# Mutating a minibinder against a Pricia response regulator

The target was a response regulator receiver domain-containing protein from Pricia.

Target sequence: MKYDLIYLVDDFDVVNFLHRILLRKLGLEERAKVFTNPEKALEDIQAHGGEDLRILILLDINMPEMSGFEFLEHMMVGTFSQNIDVIIVTSSVSESDMGLAKEYPRFVRDFVTKPLQINRLRDITKSVDGIEKSNLP

Starting binder sequence: MSEKEKFEKLLSEMVDEDFEELLKILREKSGNKLKLSEERKKKIKKSLRQFIEQGNDEGFTKDFEEKLEILKEEIEKEKQ

Structure prediction before any mutation:
């Protein structure tokens, strides 16, 4: 399993609810942390700053108080000691949004439209060890 | 009871719990103004069951997103 914590950050509770069900199907719901307020999500992630954790963030862009891109800017200027991967998940796509997402390669691994597919989530969250590997000693 | 019947009963109980949670979320988001007919509740529950069983089937997600967009617009209109 690749991630210790999975942050679901979307101001619309129903999206977070549906994504939590997807994680349940993958046996990962216990690792989920749900936030409708992106500032509180950032605070929680920073509270883990002294820990060696792998973190996945499913991040919506269109949030009224702090957009997903503003969220990413706070991450860029802050100091984070964790390995953090961001998947941008949004209901609307513009050419400018896709271009902006590419400006955060330190964190952003993918940009996907809703609905998030379970097979995509499975691929994102599976560890290398989840594939049988014969090259280990 | 057969193993298939036991599985269907457990699945039904999971769907019931998730459906009640979904209704709670929708009511809170609408400020408790959301009114759902029994017919609409049945449709939403059926779509949620498919989502739980099969993942994000396009049918449930598409229909559900449309309904949520309407609700979201209603909430925004009330704030103006």
């Amino acid at each position: 399993m690749k991630y210790d914590l999975i942050y679901l950050v979307d101001d619309f509770d129903v999206v977070n609810f549906l994504h939590r069900i997807l994680l349940r199907k993958l046996g990962l719901e216990e690792r989920a942390k749900v936030f409708t307020n992106p500032e509180k999500a950032l605070e929680d992630i920073q509270a883990h700053g002294g820990e060696d954790l792998r973190i996945l963030i499913l991040l919506d862009i269109n949030m009224p108080e702090m957009s997903g891109f503003e969220f990413l800017e706070h991450m860029m200027v802050g100091t984070f000691s964790q390995n953090i991967d961001v998947i941008i998940v949004t209901s609307s796509v513009s050419e400018s949004d896709m271009g902006l997402a590419k400006e955060y390669p330190r964190f952003v691994r993918d940009f996907v439209t809703k609905p998030l597919q379970i097979n995509r989530l499975r691929d994102i969250t599976k560890s290398v060890d989840g594939i049988e590997k014969s090259n280990l000693p | 009871m057969s193993e298939k019947e036991k599985f269907e009963k457990l699945l039904s109980e999971m769907v019931d719990e998730d459906f009640e949670e979904l209704l709670k979320i929708l009511r809170e988001k609408s400020g408790n103004k959301l009114k759902l007919s029994e017919e609409r509740k049945k449709k939403i529950k059926k779509s949620l069951r498919q989502f739980i069983e099969q993942g994000n089937d396009e049918g449930f997600t598409k229909d559900f997103e449309e309904k949520l967009e309407i609700l979201k617009e209603e909430i925004e209109k009330e704030k103006q």

All structures and binding outcomes described here were predicted by computation, and none was measured.

## 1. Leucine 48 to valine

Mutating binder leucine 48 to valine, in helix 2, decreased predicted affinity relative to the starting design, which remained the baseline. Leu48 had rested against target Phe17, and the mutant could not be placed on the target with confidence. The shorter valine may have failed to reach the aromatic ring.

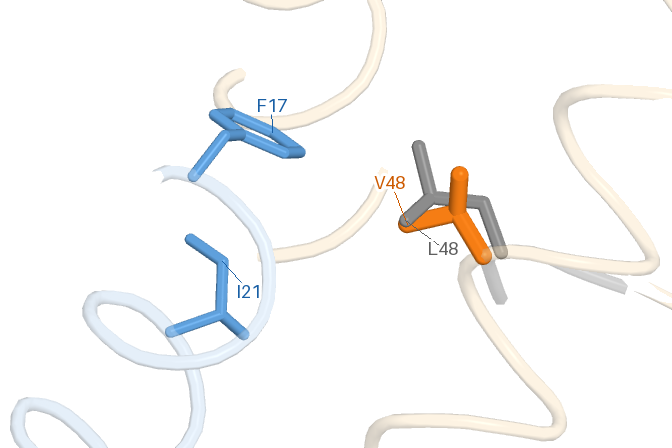
Binder leucine 48 to valine, with the old side chain in gray, the new one in orange, and target Phe17 and Ile21 in blue. Only one of the repeated predictions is pictured each time, with dashes for its possible hydrogen bonds; the text follows the consensus of the predictions, so the two can differ.

## 2. Phenylalanine 60 to tryptophan

Changing binder phenylalanine 60 to tryptophan left predicted affinity about the same, and the baseline stood. Neither ring made a lasting contact with the target from this loop position, so the extra aromatic surface apparently had nothing to engage.

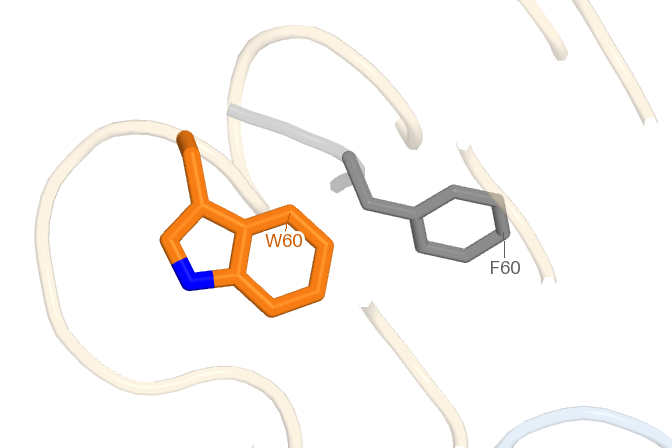
Binder phenylalanine 60 to tryptophan, with the old binder laid onto the new pose and no target residue near enough to draw.

## 3. Leucine 22 to isoleucine

The mutation of binder leucine 22 to isoleucine, in helix 1, was expected to reduce affinity and was dropped. Leucine had nestled against target Val14 and Phe17, whereas the mutant had no reliable binding pose. These side chains are equal in size but branch at different carbons, which suggests that shape mattered here as well as hydrophobicity.

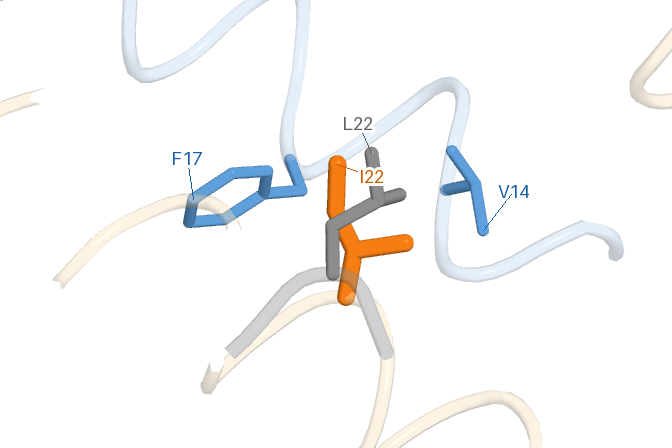
Binder leucine 22 to isoleucine, with target Val14 and Phe17.

## 4. Threonine 61 to aspartate

Predicted affinity increased on changing binder threonine 61 to aspartate, and this mutant became the baseline. Thr61, in a loop, had leaned on target Pro115, while Asp61 had no persistent target contact. Elsewhere, binder Met14 came to lie against target Arg24. Aspartate may have acted indirectly through the loop's conformation, but the contacts gave no clear explanation.

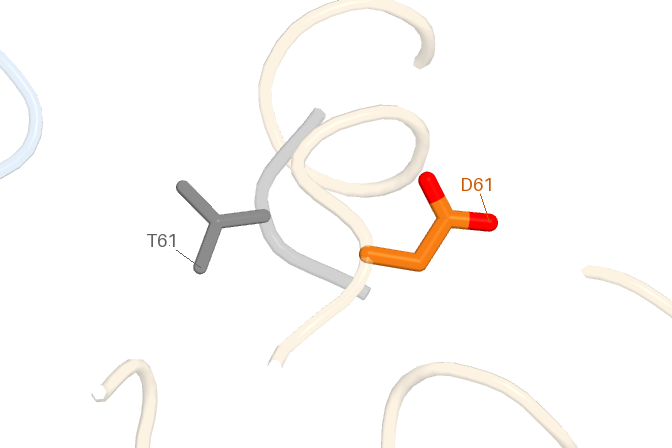
Binder threonine 61 to aspartate, with the old binder superimposed on the new pose and no target residue close enough to show.

## 5. Isoleucine 25 to valine

A mutant taking binder isoleucine 25 to valine was far inferior by the score and was set aside. From helix 1, Ile25 had packed against target Asp13 and Phe17, and with valine the binding pose was uncertain. Valine keeps the beta branch but is a carbon smaller, so the full reach of isoleucine probably helped seat the helix.

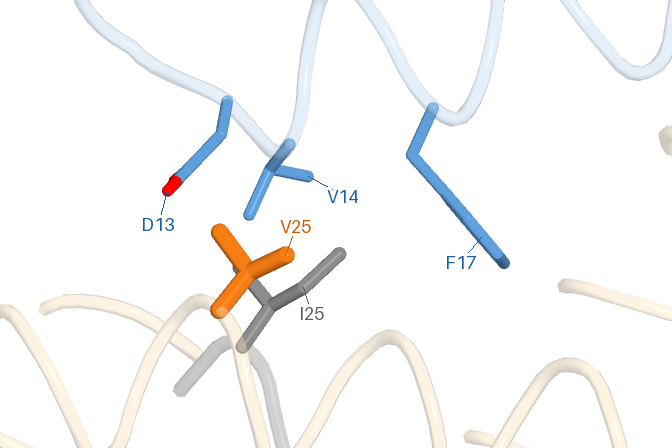
Binder isoleucine 25 to valine, with the mutant laid onto the earlier design's pose beside target Asp13, Val14 and Phe17.

## 6. Aspartate 18 to alanine

Changing binder aspartate 18 to alanine, also in helix 1, decreased predicted affinity, so aspartate stayed. Asp18 had touched target Phe17 and formed a salt bridge with target Arg24, whereas Ala18 met target Ile21 in a shifted pose.

Binder Glu21 and Lys29 gained salt bridges to target Arg24 and Asp13, respectively, and binder Leu68 reached target Phe12. However, binder Ile25, Leu48 and Phe51 lost their respective contacts with target Asp13, Phe17 and Ile21. The original salt bridge plausibly held the binder in register for that packing.

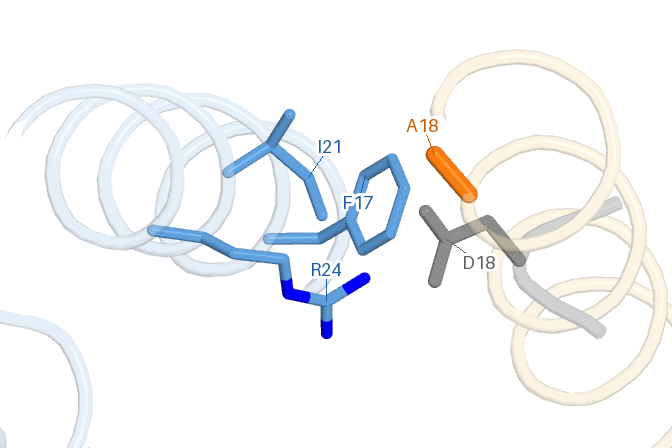
Binder aspartate 18 to alanine, with target Phe17, Ile21 and Arg24.

## 7. Asparagine 56 to proline

The loop mutation of binder asparagine 56 to proline was inferior by the score and was not kept. Asn56 had contacted target Leu22 and Gln117 and hydrogen-bonded to the target backbone at Leu116 and Ile118. Proline preserved the packing and also touched Ile118, but the hydrogen bonds disappeared. Their loss was a likely cause, since proline has no polar side chain to replace the amide.

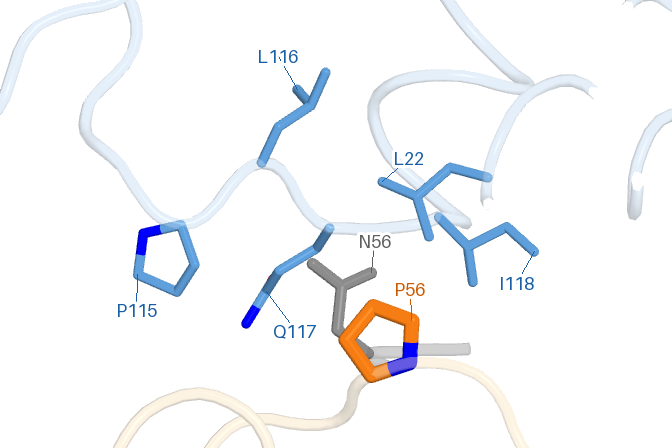
Binder asparagine 56 to proline, with target Leu22, Pro115, Leu116, Gln117 and Ile118.

## 8. Leucine 26 to asparagine

Mutating binder leucine 26 to asparagine was expected to reduce affinity greatly, and the baseline was unchanged. Leu26 had only grazed target Val14, yet the mutant lacked a dependable pose. So light a contact hardly explained the result. Leucine may also have supported the binder's own fold, as asparagine is polar and a poor helix former.

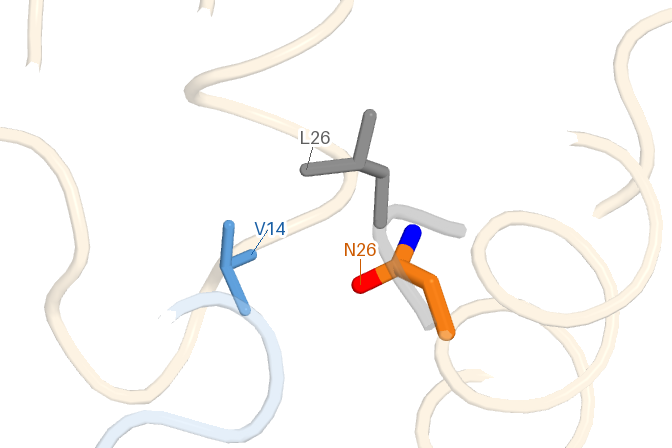
Binder leucine 26 to asparagine, with target Val14.

## 9. Lysine 29 to arginine

The mutant changing binder lysine 29 to arginine, in helix 1, was superior by the score and became the baseline. Lys29 had hydrogen-bonded to the backbone of target Asp11. Arginine kept that bond while lying against target Phe12 and forming a salt bridge with target Asp13. Its broad, flat guanidinium group seemed suited to this mixed aromatic and acidic patch.

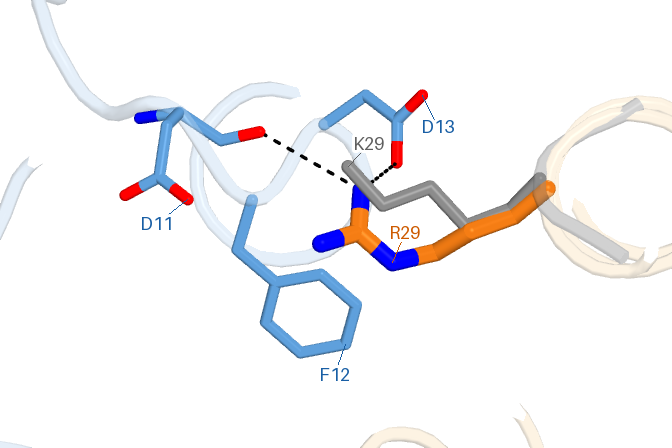
Binder lysine 29 to arginine, with target Asp11, Phe12 and Asp13.

## 10. Glutamate 65 to aspartate

Predicted affinity was essentially unchanged by mutating binder glutamate 65 to aspartate, and glutamate was retained. Both residues sat against target Pro115 from helix 3, although the mutant lost the contact between binder Asp18 and target Phe17. The position appeared to tolerate a shorter side chain of the same charge.

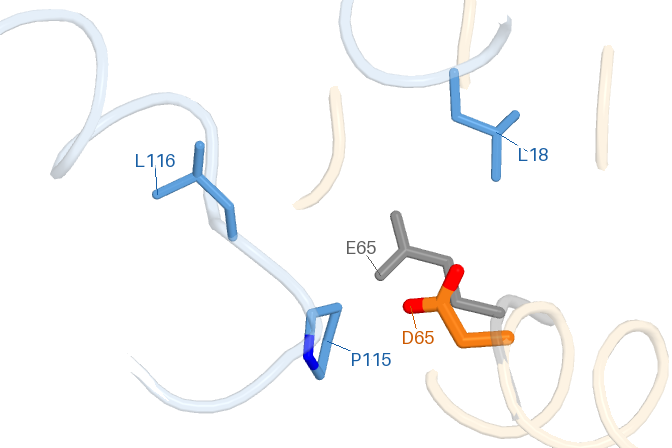
Binder glutamate 65 to aspartate, with target Leu18, Pro115 and Leu116.

## 11. Leucine 10 to tyrosine

Changing binder leucine 10 to tyrosine was expected to reduce affinity, and the mutation was discarded. Neither residue consistently touched the target, so the contacts left the result unexplained. The bulkier ring might have disturbed how helix 1 fitted within the binder.

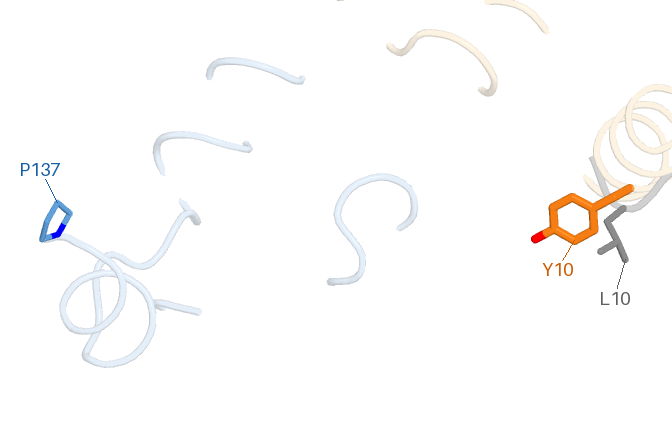
Binder leucine 10 to tyrosine, with target Pro137.

## 12. Leucine 68 to glutamine

With the mutation of binder leucine 68 to glutamine, in helix 3, predicted affinity decreased sharply, and leucine stayed. Leu68 had pressed against target Val14, whereas glutamine merely brushed target Leu18 and Pro115. Binder Ile75 gained contact with target Phe12, but binder Asn56 lost its packing with target Leu22 and Gln117 and its hydrogen bond to the backbone of target Ile118. A polar amide on this hydrophobic surface appeared to unsettle other parts of the interface too.

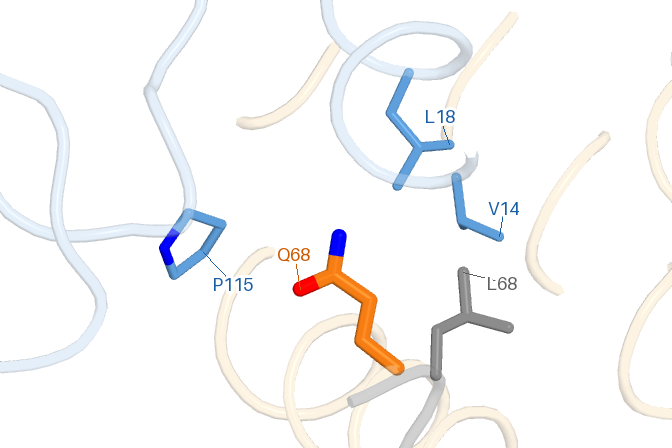
Binder leucine 68 to glutamine, with target Val14, Leu18 and Pro115.

## 13. Arginine 29 to phenylalanine

Mutating binder arginine 29 to phenylalanine was expected to enhance affinity, and the mutant became the baseline. Phe29 gave up the hydrogen bond to target Asp11 and the salt bridge to target Asp13 but stayed against target Phe12. Binder Ile25 and Leu26 also settled onto target Val14. Both arginine and phenylalanine had engaged Phe12, suggesting that covering this ring, with closer packing nearby, was worth more than the polar contacts.

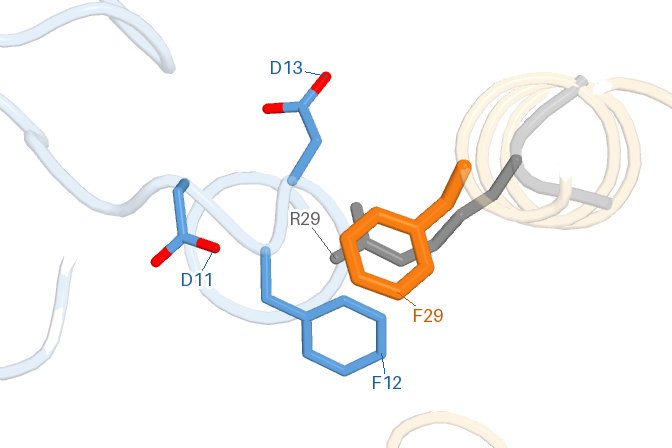
Binder arginine 29 to phenylalanine, with target Asp11, Phe12 and Asp13.

## 14. Glutamate 65 to glutamine

The change of binder glutamate 65 to glutamine proved inferior by the score and was not carried forward. Contact with target Pro115 persisted, so packing did not account for the difference. Because aspartate had been tolerated and the neutral amide was not, negative charge may have mattered, although no salt bridge to the target was seen here.

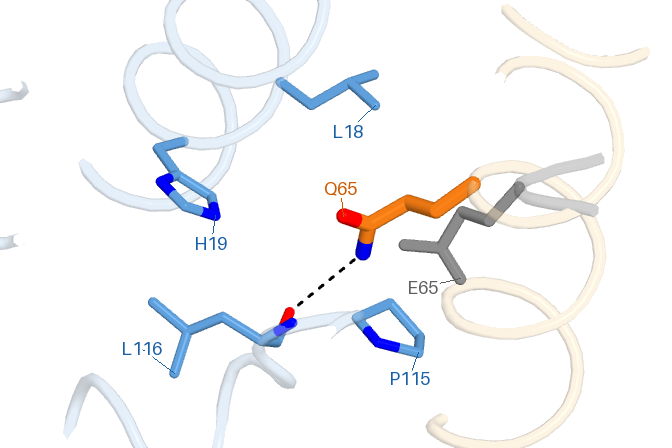
Binder glutamate 65 to glutamine, with target Leu18, His19, Pro115 and Leu116.

## 15. Leucine 68 to glutamine alongside Phe29

On the baseline that now carried Phe29, changing binder leucine 68 to glutamine was far inferior by the score, and the mutant was dropped. This time glutamine maintained the contact with target Val14. However, the backbone hydrogen bond from binder Glu53 to target Lys25 was lost, as was the bond from binder Asn56 to the backbone of target Ile118. The outcomes on both backgrounds suggested that this position needed a nonpolar side chain, and that simply reaching Val14 was not enough.

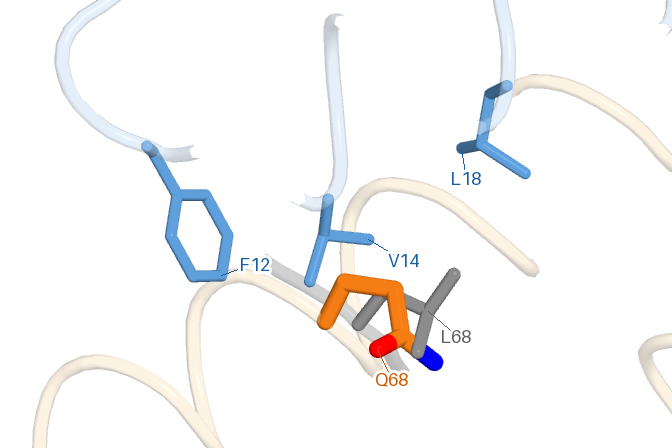
Binder leucine 68 to glutamine, with target Phe12, Val14 and Leu18.

## 16. Isoleucine 52 to leucine

Predicted affinity decreased greatly on mutating binder isoleucine 52 to leucine, in helix 2, and the baseline held. Both residues touched target Ile21 and hydrogen-bonded through their backbone to target Lys25.

The differences lay elsewhere. Binder Phe51 gained a backbone hydrogen bond to target Lys25 while binder Glu53 lost its own, and binder Lys62 reached target Pro115. Binder Leu48 parted from target Phe17, and binder Asn56 from target Leu22. The altered branching may have changed how the helix sat on the target.

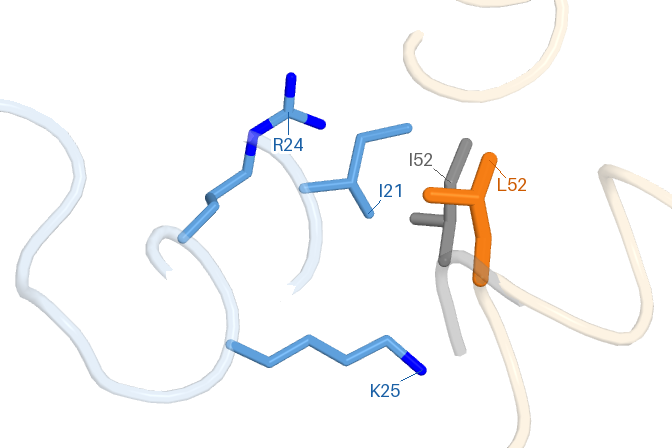
Binder isoleucine 52 to leucine, with target Ile21, Arg24 and Lys25.

## 17. Asparagine 56 to aspartate

The mutation of binder asparagine 56 to aspartate was expected to reduce affinity and was left behind. Asp56 only skimmed target Ile118 and Asn119, losing asparagine's packing and its hydrogen bonds to the target backbone. Binder Glu53 also lost its backbone bond to target Lys25. Aspartate resembles asparagine in shape but, like proline, lacks a side-chain hydrogen bond donor, which could explain both outcomes at this position.

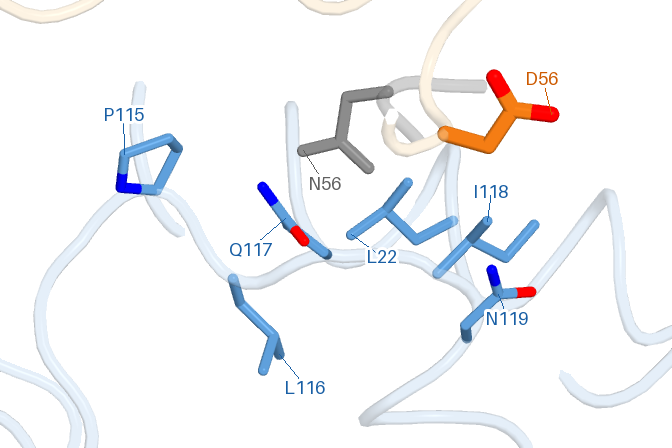
Binder asparagine 56 to aspartate, with target Leu22 and Pro115 through Asn119.

## 18. Lysine 43 to glutamate

Changing binder lysine 43 to glutamate gave a mutant comparable to the baseline by the score, and it was not adopted. Neither residue made sustained contact with the target from this part of helix 2, which probably explained why reversing the charge mattered so little.

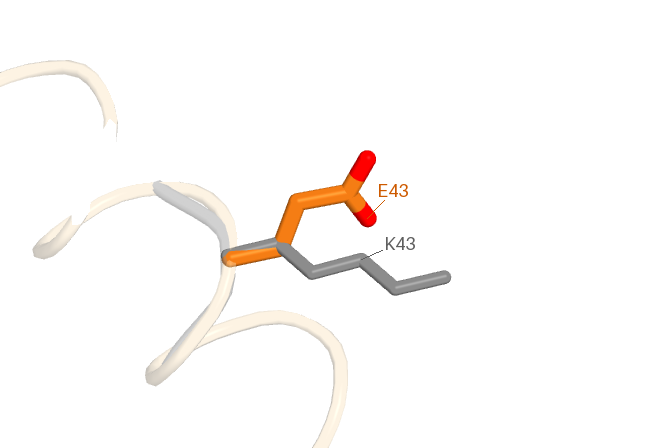
Binder lysine 43 to glutamate, with no target residue near enough to draw.

## The resulting design

The best design overall was mutant 13, which was far superior to the start by the score. It carried threonine 61 to aspartate and, by way of arginine, lysine 29 to phenylalanine. Its interface was predicted with confidence.

Final binder sequence: MSEKEKFEKLLSEMVDEDFEELLKILREFSGNKLKLSEERKKKIKKSLRQFIEQGNDEGFDKDFEEKLEILKEEIEKEKQ

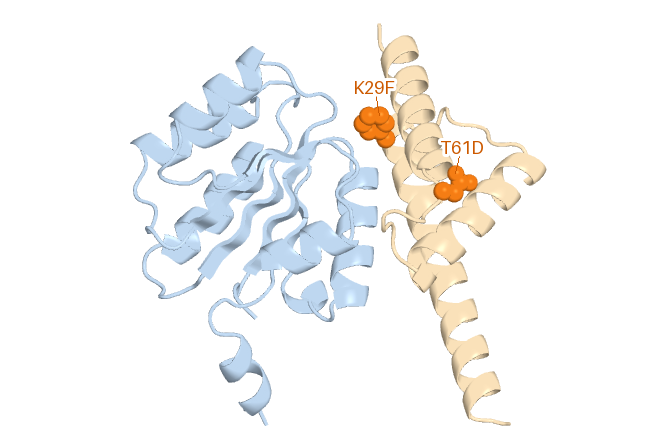
The whole final complex, with the target in pale blue, the binder in pale orange and the side chains that differ from the start as orange spheres.

## What this target wanted from a binder

The predictions favored closely fitted hydrophobic side chains along the target helix bearing Val14, Phe17, Leu18 and Ile21. On the binder, these were leucines at 22, 26, 48 and 68 and isoleucines at 25 and 52. Binder Phe51 and Phe64 also covered this surface, though neither was mutated. At binder position 29, facing target Phe12, phenylalanine was preferred to arginine, and arginine to lysine.

Around this core, the predictions favored specific polar groups: binder Asp18 opposite target Arg24, and the amide of binder Asn56 against the target backbone at Leu116 and Ile118. Binder Glu21 paired with target Arg20, but its contribution was untested. Aspartate at binder position 61 and an acidic residue at 65 were also favored, for reasons the contacts did not settle.

The changes to avoid, by these predictions, were shortening or rebranching the aliphatic interface residues, making binder positions 26 or 68 polar, removing the charge at 18 or 65, and losing the hydrogen bond donor at 56. Away from the interface, the mutations at binder positions 43 and 60 brought no predicted gain, and tyrosine at 10 was disfavored.